The target was the bacterial protein FIG045374, a type II restriction enzyme, methylase subunit YeeA.

Target sequence: MSGAADRQKLAATPHLFRETRNPDNFIAIPVVSSERRAYIPMDYLSSDVIAGNKLFILPDATKYDFGILESIVHMSWMRMVAGRLETRYSYSKTLVYNDFSWPNVNKMQRDRITETAQSILDARKLYPDSSLADLYDPLTMPIELRKAHEANDKAVLQAYGLKPSATEAEIVQHLFKMYEKLTAKDDK

Starting binder sequence: NEELRREIEELRRKIERLKAEIARLQRRYDETDSEEEREKIEDAIFKNIYYDFMDTDALKKAEAELAQ

All structures and binding effects described here came from computation, not from measurement.

## Round 1: Positions 43, 46 and 49

Asp43Tyr, Phe46Tyr and Ile49Glu went into the binder's second helix together, and the predicted effect was negative. Asp43 had only grazed target Thr94, but Phe46 had sat among target Trp77, Val81, Leu95, Asp99, Phe176 and Tyr179, and Ile49 against Met80, Val81 and Arg84. The variant could not be placed reliably on the target. Bringing a hydroxyl and a charge onto this largely nonpolar surface may have been costly, though no single substitution could be blamed. The starting design remained the current lead.

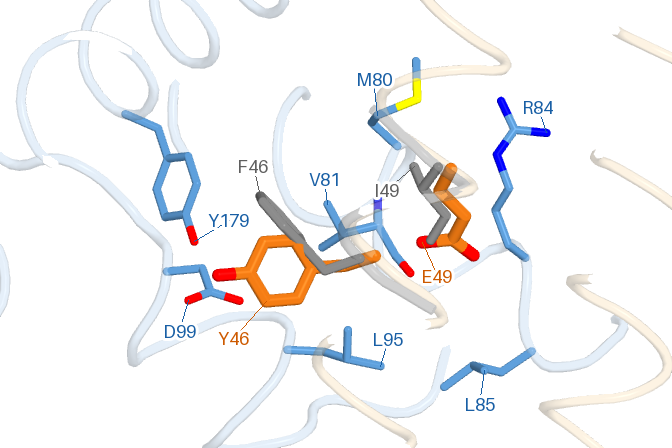
Phe46Tyr and Ile49Glu laid onto the earlier pose near target Val81, Arg84 and Tyr179, with old side chains gray, new ones orange and target residues blue. In every panel, a dashed line is a polar contact in that particular model; the discussion ignores those that don't recur across predictions.

## Round 2: Position 53

Phe53Tyr, further along helix 2, had an essentially neutral predicted effect. The new ring kept target Val172, Gln173 and Phe176 as neighbors but lost Met80, while binder Ile45 picked up target Leu95. The site apparently tolerated a hydroxyl without profiting from it, and Phe53 stayed.

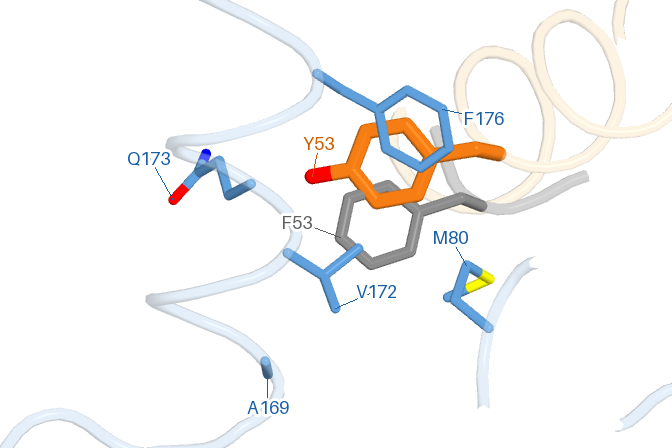
Phe53Tyr beside target Met80, Val172, Gln173 and Phe176.

## Round 3: Position 42

Glu42Lys reversed a charge on helix 2, and the predicted effect was strongly positive. The glutamate had hydrogen-bonded to target Ser92 and Thr94. The lysine instead lay against Leu95 and formed a salt bridge with Asp99, so pairing with that acid probably drove the gain.

The whole binder also shifted. Its Asp43 gained a hydrogen bond to target Tyr179, and its Tyr50 reached Val172 and Gln173. Binder Phe46 and Phe53 both left target Phe176, and Phe53 also left Gln173. This variant became the current lead.

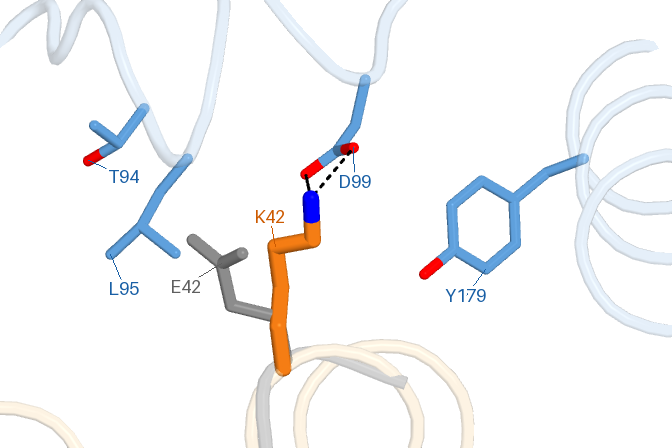
Glu42Lys with target Thr94, Leu95 and Asp99, the old binder laid onto the new pose.

## Round 4: Positions 50 and 53

Pairing Tyr50His with Phe53Leu on helix 2 was expected to hurt badly. Tyr50 had covered target Val172, Gln173 and Phe176, while Phe53 had nestled among Met80, Arg84, Glu168, Ala169 and Val172. No dependable binding geometry emerged for the variant. Shrinking two rings a helical turn apart plausibly removed too much nonpolar surface, and neither substitution was kept.

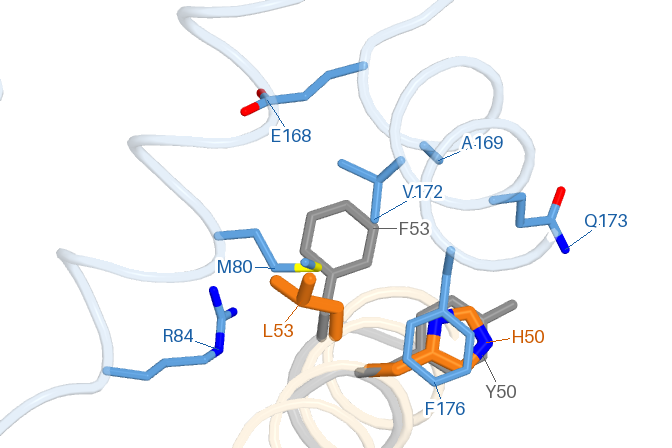
Tyr50His and Phe53Leu superimposed on the earlier pose, with target Met80, Arg84, Val172 and Phe176.

## Round 5: Positions 39 and 49

For Glu39Arg with Ile49Met, both on helix 2, the predicted effect was positive. Position 39 made no consistent target contact with either side chain. Met49 kept isoleucine's contacts with target Val81 and Arg84 and exchanged Met80 for Leu85. Meanwhile, binder Tyr50 reached target Met80, and binder Met54 reached target Ala169.

The flexible, unbranched methionine may have fitted this surface better, but a longer-range effect of the charge reversal could not be excluded. Both substitutions entered the current lead.

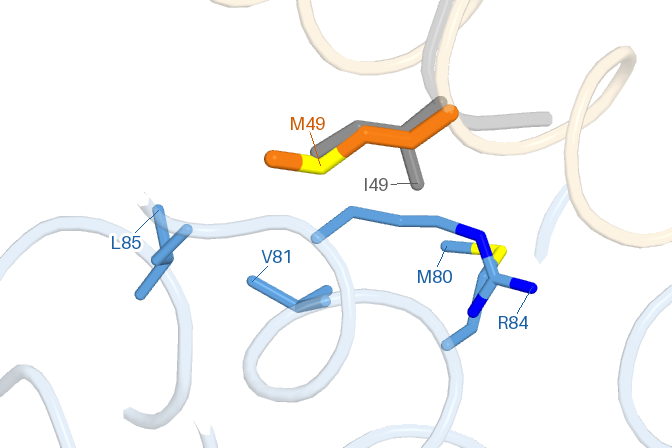
Ile49Met among target Met80, Val81, Arg84 and Leu85.

## Round 6: Positions 26, 50 and 52

Gln26Arg on helix 1 was combined with Tyr50Ser and Asp52Gln on helix 2, with a strongly negative predicted effect. In the current lead, Gln26 touched target Leu85, Tyr50 spanned Met80, Val172, Gln173 and Phe176, and Asp52 formed a salt bridge with Arg84.

The variant's placement was too uncertain to read contacts from, but each change had a possible cost. Arginine added positive charge near target Arg84, serine lacked the ring, and glutamine removed the salt bridge's negative charge. The set was discarded.

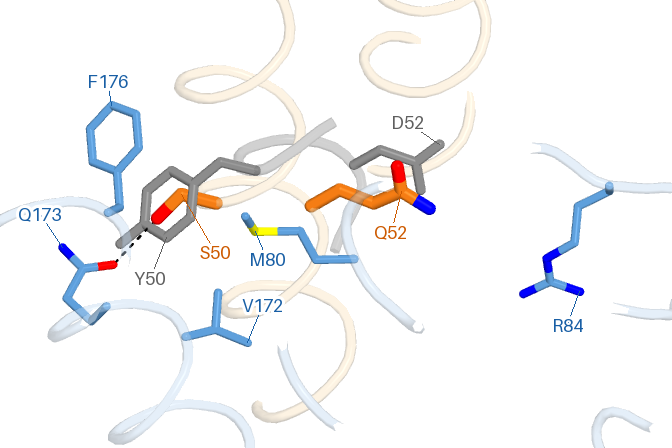
Tyr50Ser and Asp52Gln with target Met80, Arg84, Val172 and Phe176.

## Round 7: Position 26

On its own, Gln26Leu in helix 1 was expected to help. Both side chains rested on target Leu85, and the only change elsewhere was that binder Met49 lost touch with that residue. The gain therefore probably reflected the nature of the contact: leucine can cover a hydrophobic neighbor without pulling a polar amide out of water. Leu26 was carried forward.

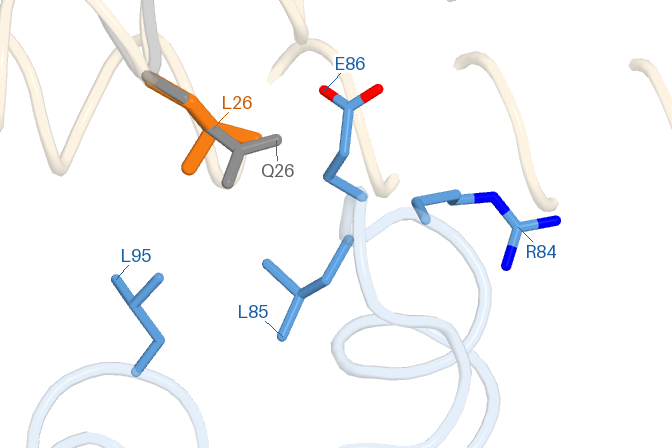
Gln26Leu next to target Arg84, Leu85, Glu86 and Leu95.

## Round 8: Positions 26, 50 and 54

Leu26Ile, Tyr50Ala and Met54Leu came as a set, and their predicted effect was sharply negative. Ile26 only brushed target Arg84 and Leu85. Ala50 still reached Phe176 but gave up Met80, Val172 and Gln173. Leu54, on helix 2, kept methionine's contacts with target Ala169 and Gln173, although binder Phe53 lost Ala169.

The missing ring at 50 was a likely cause, but looser packing at 26 could also have contributed. The current lead was unchanged.

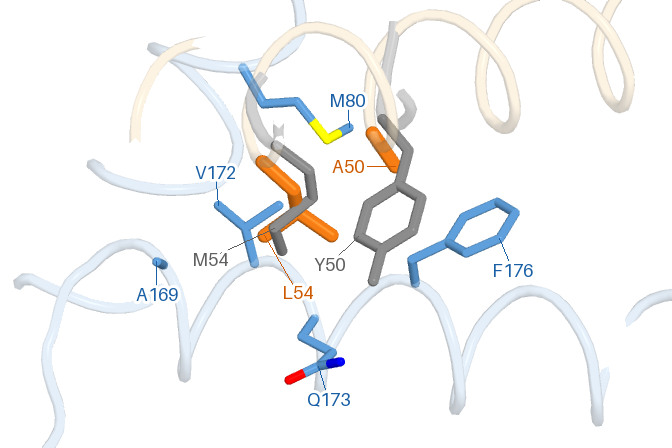
Tyr50Ala and Met54Leu facing target Met80, Ala169, Gln173 and Phe176.

## Round 9: Positions 42, 43 and 50

Together, the helix 2 substitutions Lys42Ala, Asp43Glu and Tyr50Asn were expected to hurt a great deal. They yielded no trustworthy model of the complex, leaving only the old contacts as a guide. Alanine could not replace the salt bridge to target Asp99, glutamate retained a negative charge at a position near target Asp187, and asparagine was small and polar for the patch Tyr50 had covered. Their separate costs were unknown, and none was adopted.

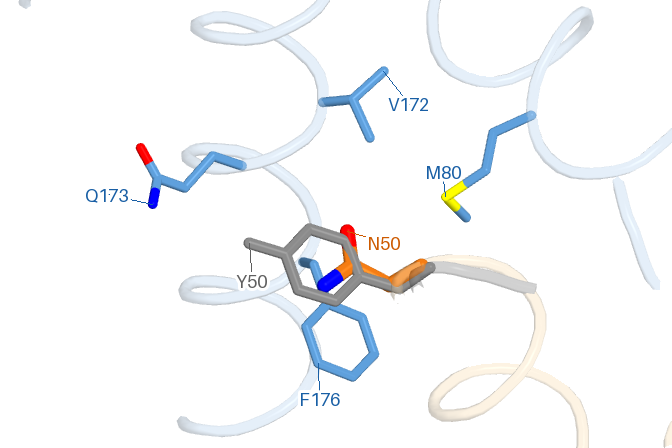
Tyr50Asn overlaid on the earlier pose, with target Met80, Val172, Gln173 and Phe176.

## Round 10: Position 53

Phe53Leu was tried alone, and the predicted effect was large and negative. Leucine held on to target Met80, Ala169 and Val172 but no longer reached Arg84 or Glu168, and binder Tyr50 lost Met80. Hydrophobicity alone seemed insufficient here. Since tyrosine had been tolerated in round 2, the site probably needed the reach and flat face of an aromatic ring. The current lead kept Phe53.

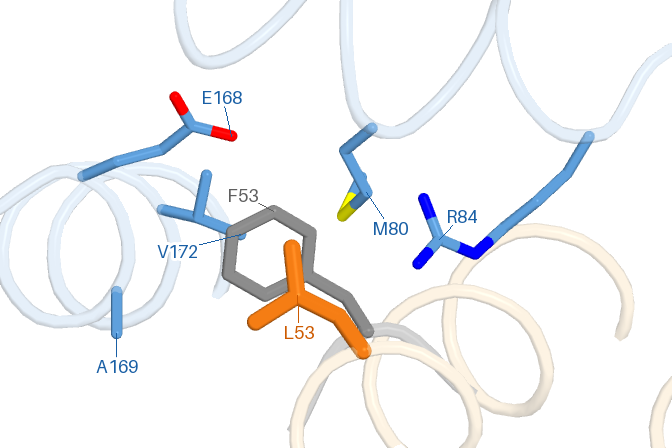
Phe53Leu surrounded by target Met80, Arg84, Glu168, Ala169 and Val172.

## Round 11: Positions 43, 46 and 50

Asp43Arg, Phe46Leu and Tyr50Phe, along one face of helix 2, were jointly expected to help. Asp43 had hydrogen-bonded to target Tyr179 but also sat near the like-charged Asp187. Arg43 formed a salt bridge with Asp187 and leaned on Thr183. Leu46 retained target Trp77, Leu95, Asp99 and Tyr179 while losing Val81, and Phe50 kept all of tyrosine's partners.

Elsewhere in the binder, Met49 regained target Leu85, Met54 lost Ala169, and Arg39 lost a salt bridge that it had by then formed with Asp187. Turning repulsion into attraction at 43 was a plausible source of the gain, though it was not tested alone. All three substitutions joined the current lead.

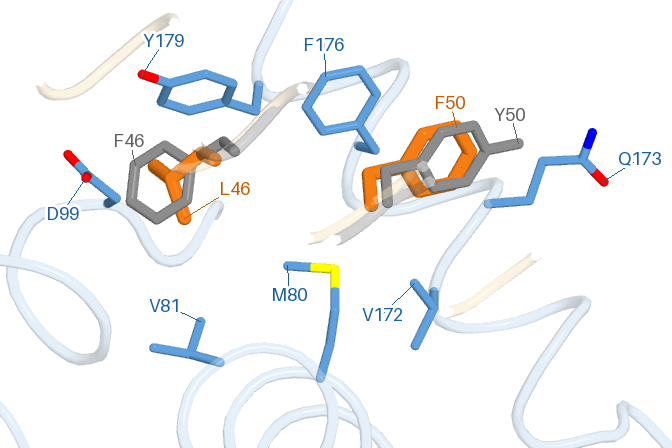
Phe46Leu and Tyr50Phe with target Met80, Val81, Asp99, Phe176 and Tyr179.

## Round 12: Position 49

The predicted effect of Met49Ala was negative. Methionine had stretched from helix 2 across target Val81, Arg84 and Leu85, whereas alanine touched only Arg84. Binder Ile45 picked up Leu85, but binder Tyr29, Leu46 and Phe50 lost target Thr94, Trp77 and Met80, respectively. Bulk at 49 appeared to help seat the surrounding interface, and Met49 was retained.

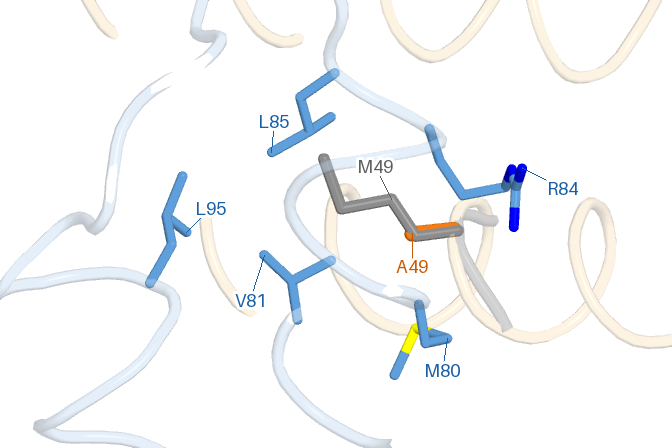
Met49Ala opposite target Val81, Arg84 and Leu85.

## Round 13: Position 52

Asp52Leu, which made an acidic site on helix 2 nonpolar, was expected to hurt. The aspartate had rested against target Arg84 in a salt bridge, while leucine found no lasting partner. Binder Leu26, Leu46 and Phe50 also came away from target Leu85, Trp77 and Met80, respectively. The charge pair probably steadied this region in a way that a greasy side chain could not, and Asp52 stayed.

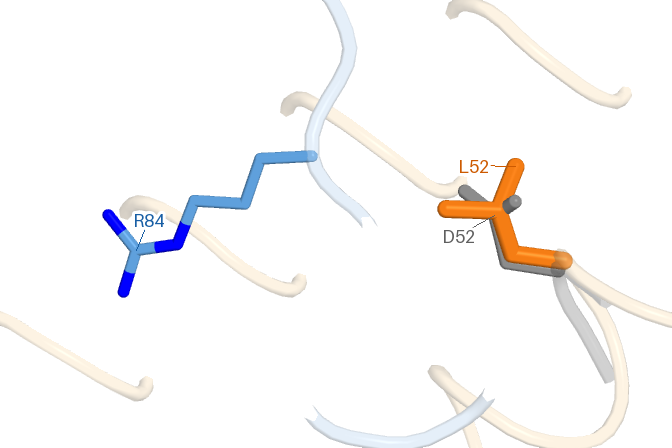
Asp52Leu alongside target Arg84.

## Round 14: Position 53

Phe53Leu was repeated, now in a binder carrying Arg43, Leu46 and Phe50, and the predicted effect was again strongly negative. Leucine kept target Met80, Ala169 and Val172 and missed Arg84 and Glu168. This time no contacts were lost elsewhere, which strengthened the inference that the ring's own packing mattered. The substitution was dropped.

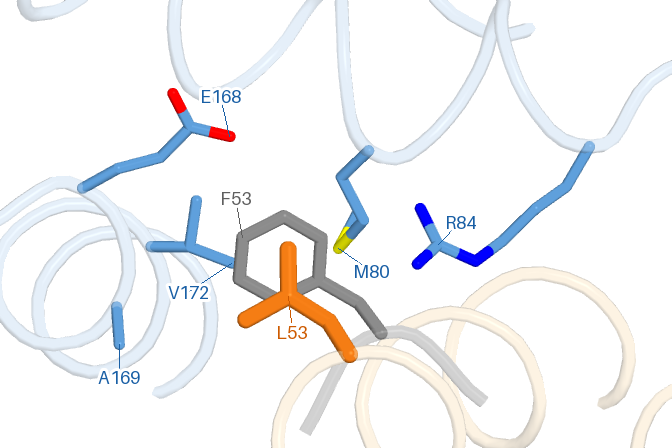
Phe53Leu with target Met80, Arg84, Glu168, Ala169 and Val172.

## Round 15: Position 29

Tyr29His, on helix 1, was expected to make little difference. Tyrosine had touched target Thr94, and histidine made no persistent contact, suggesting that this interaction contributed little. The current lead kept Tyr29.

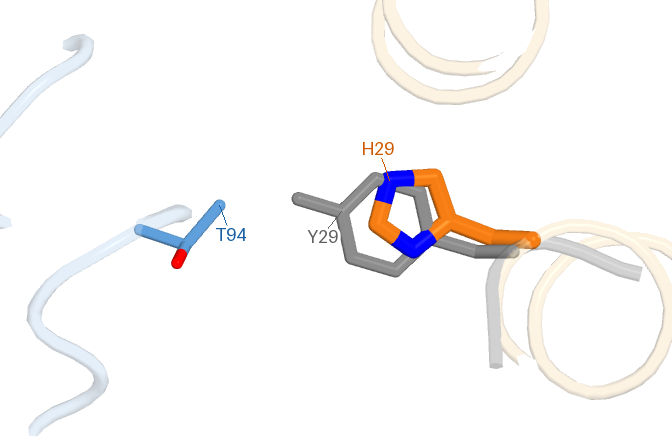
Tyr29His near target Thr94.

## Round 16: Position 50

Phe50Tyr restored the hydroxyl, and the predicted effect was about neutral. Both rings covered target Met80, Val172, Gln173 and Phe176, and binder Arg39 regained its salt bridge to target Asp187 without a clear net benefit. The ring seemed to be what counted, which suggested that the gain in round 11 came from position 43, position 46 or both. Phe50 remained.

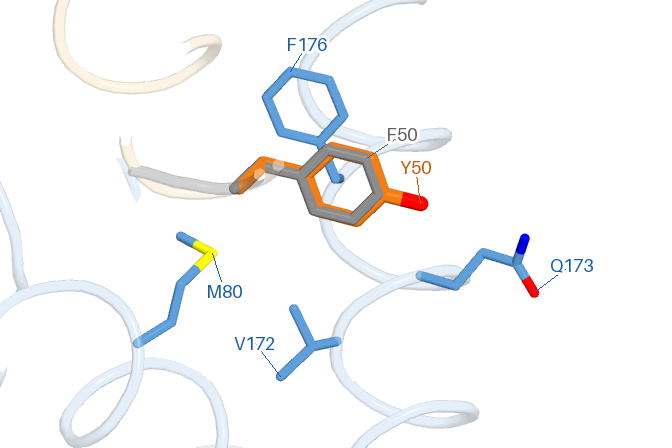
Phe50Tyr against target Met80, Val172, Gln173 and Phe176.

## What this target wants from a binder

The best design overall came from round 11 and carried Gln26Leu, Glu39Arg, Glu42Lys, Asp43Arg, Phe46Leu, Ile49Met and Tyr50Phe. It was predicted to bind far better than the starting design, with a confidently modelled interface.

Final binder sequence: NEELRREIEELRRKIERLKAEIARLLRRYDETDSEEERRKIKRAILKNMFYDFMDTDALKKAEAELAQ

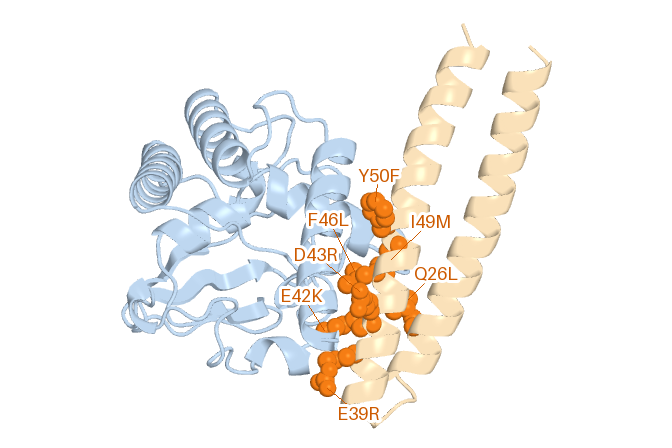
The whole final complex, with the target pale blue, the binder pale orange and side chains that differ from the start as orange spheres.

The predictions favored a hydrophobic stripe along binder helix 2, formed by positions 46, 49, 50 and 53. The clearest preference was for an aromatic ring at 53, between target Met80, Arg84, Glu168, Ala169 and Val172. Position 50 took phenylalanine or tyrosine about equally well. Position 49 favored a sizeable nonpolar side chain such as methionine over target Val81 and Leu85, and 46 accommodated phenylalanine or leucine. On helix 1, leucine at 26 extended the nonpolar contact with target Leu85, while 29 seemed less important.

Around that stripe, the predictions favored complementary charges: binder Lys42 for target Asp99, binder Asp52 for target Arg84 and, on less direct evidence, binder Arg43 for target Asp187.

They argued against leucine at 52 or 53, alanine at 49 and glutamate at 42. Small or polar replacements for the ring at 50, and glutamate at 49, also looked worth avoiding, although these appeared only alongside other substitutions.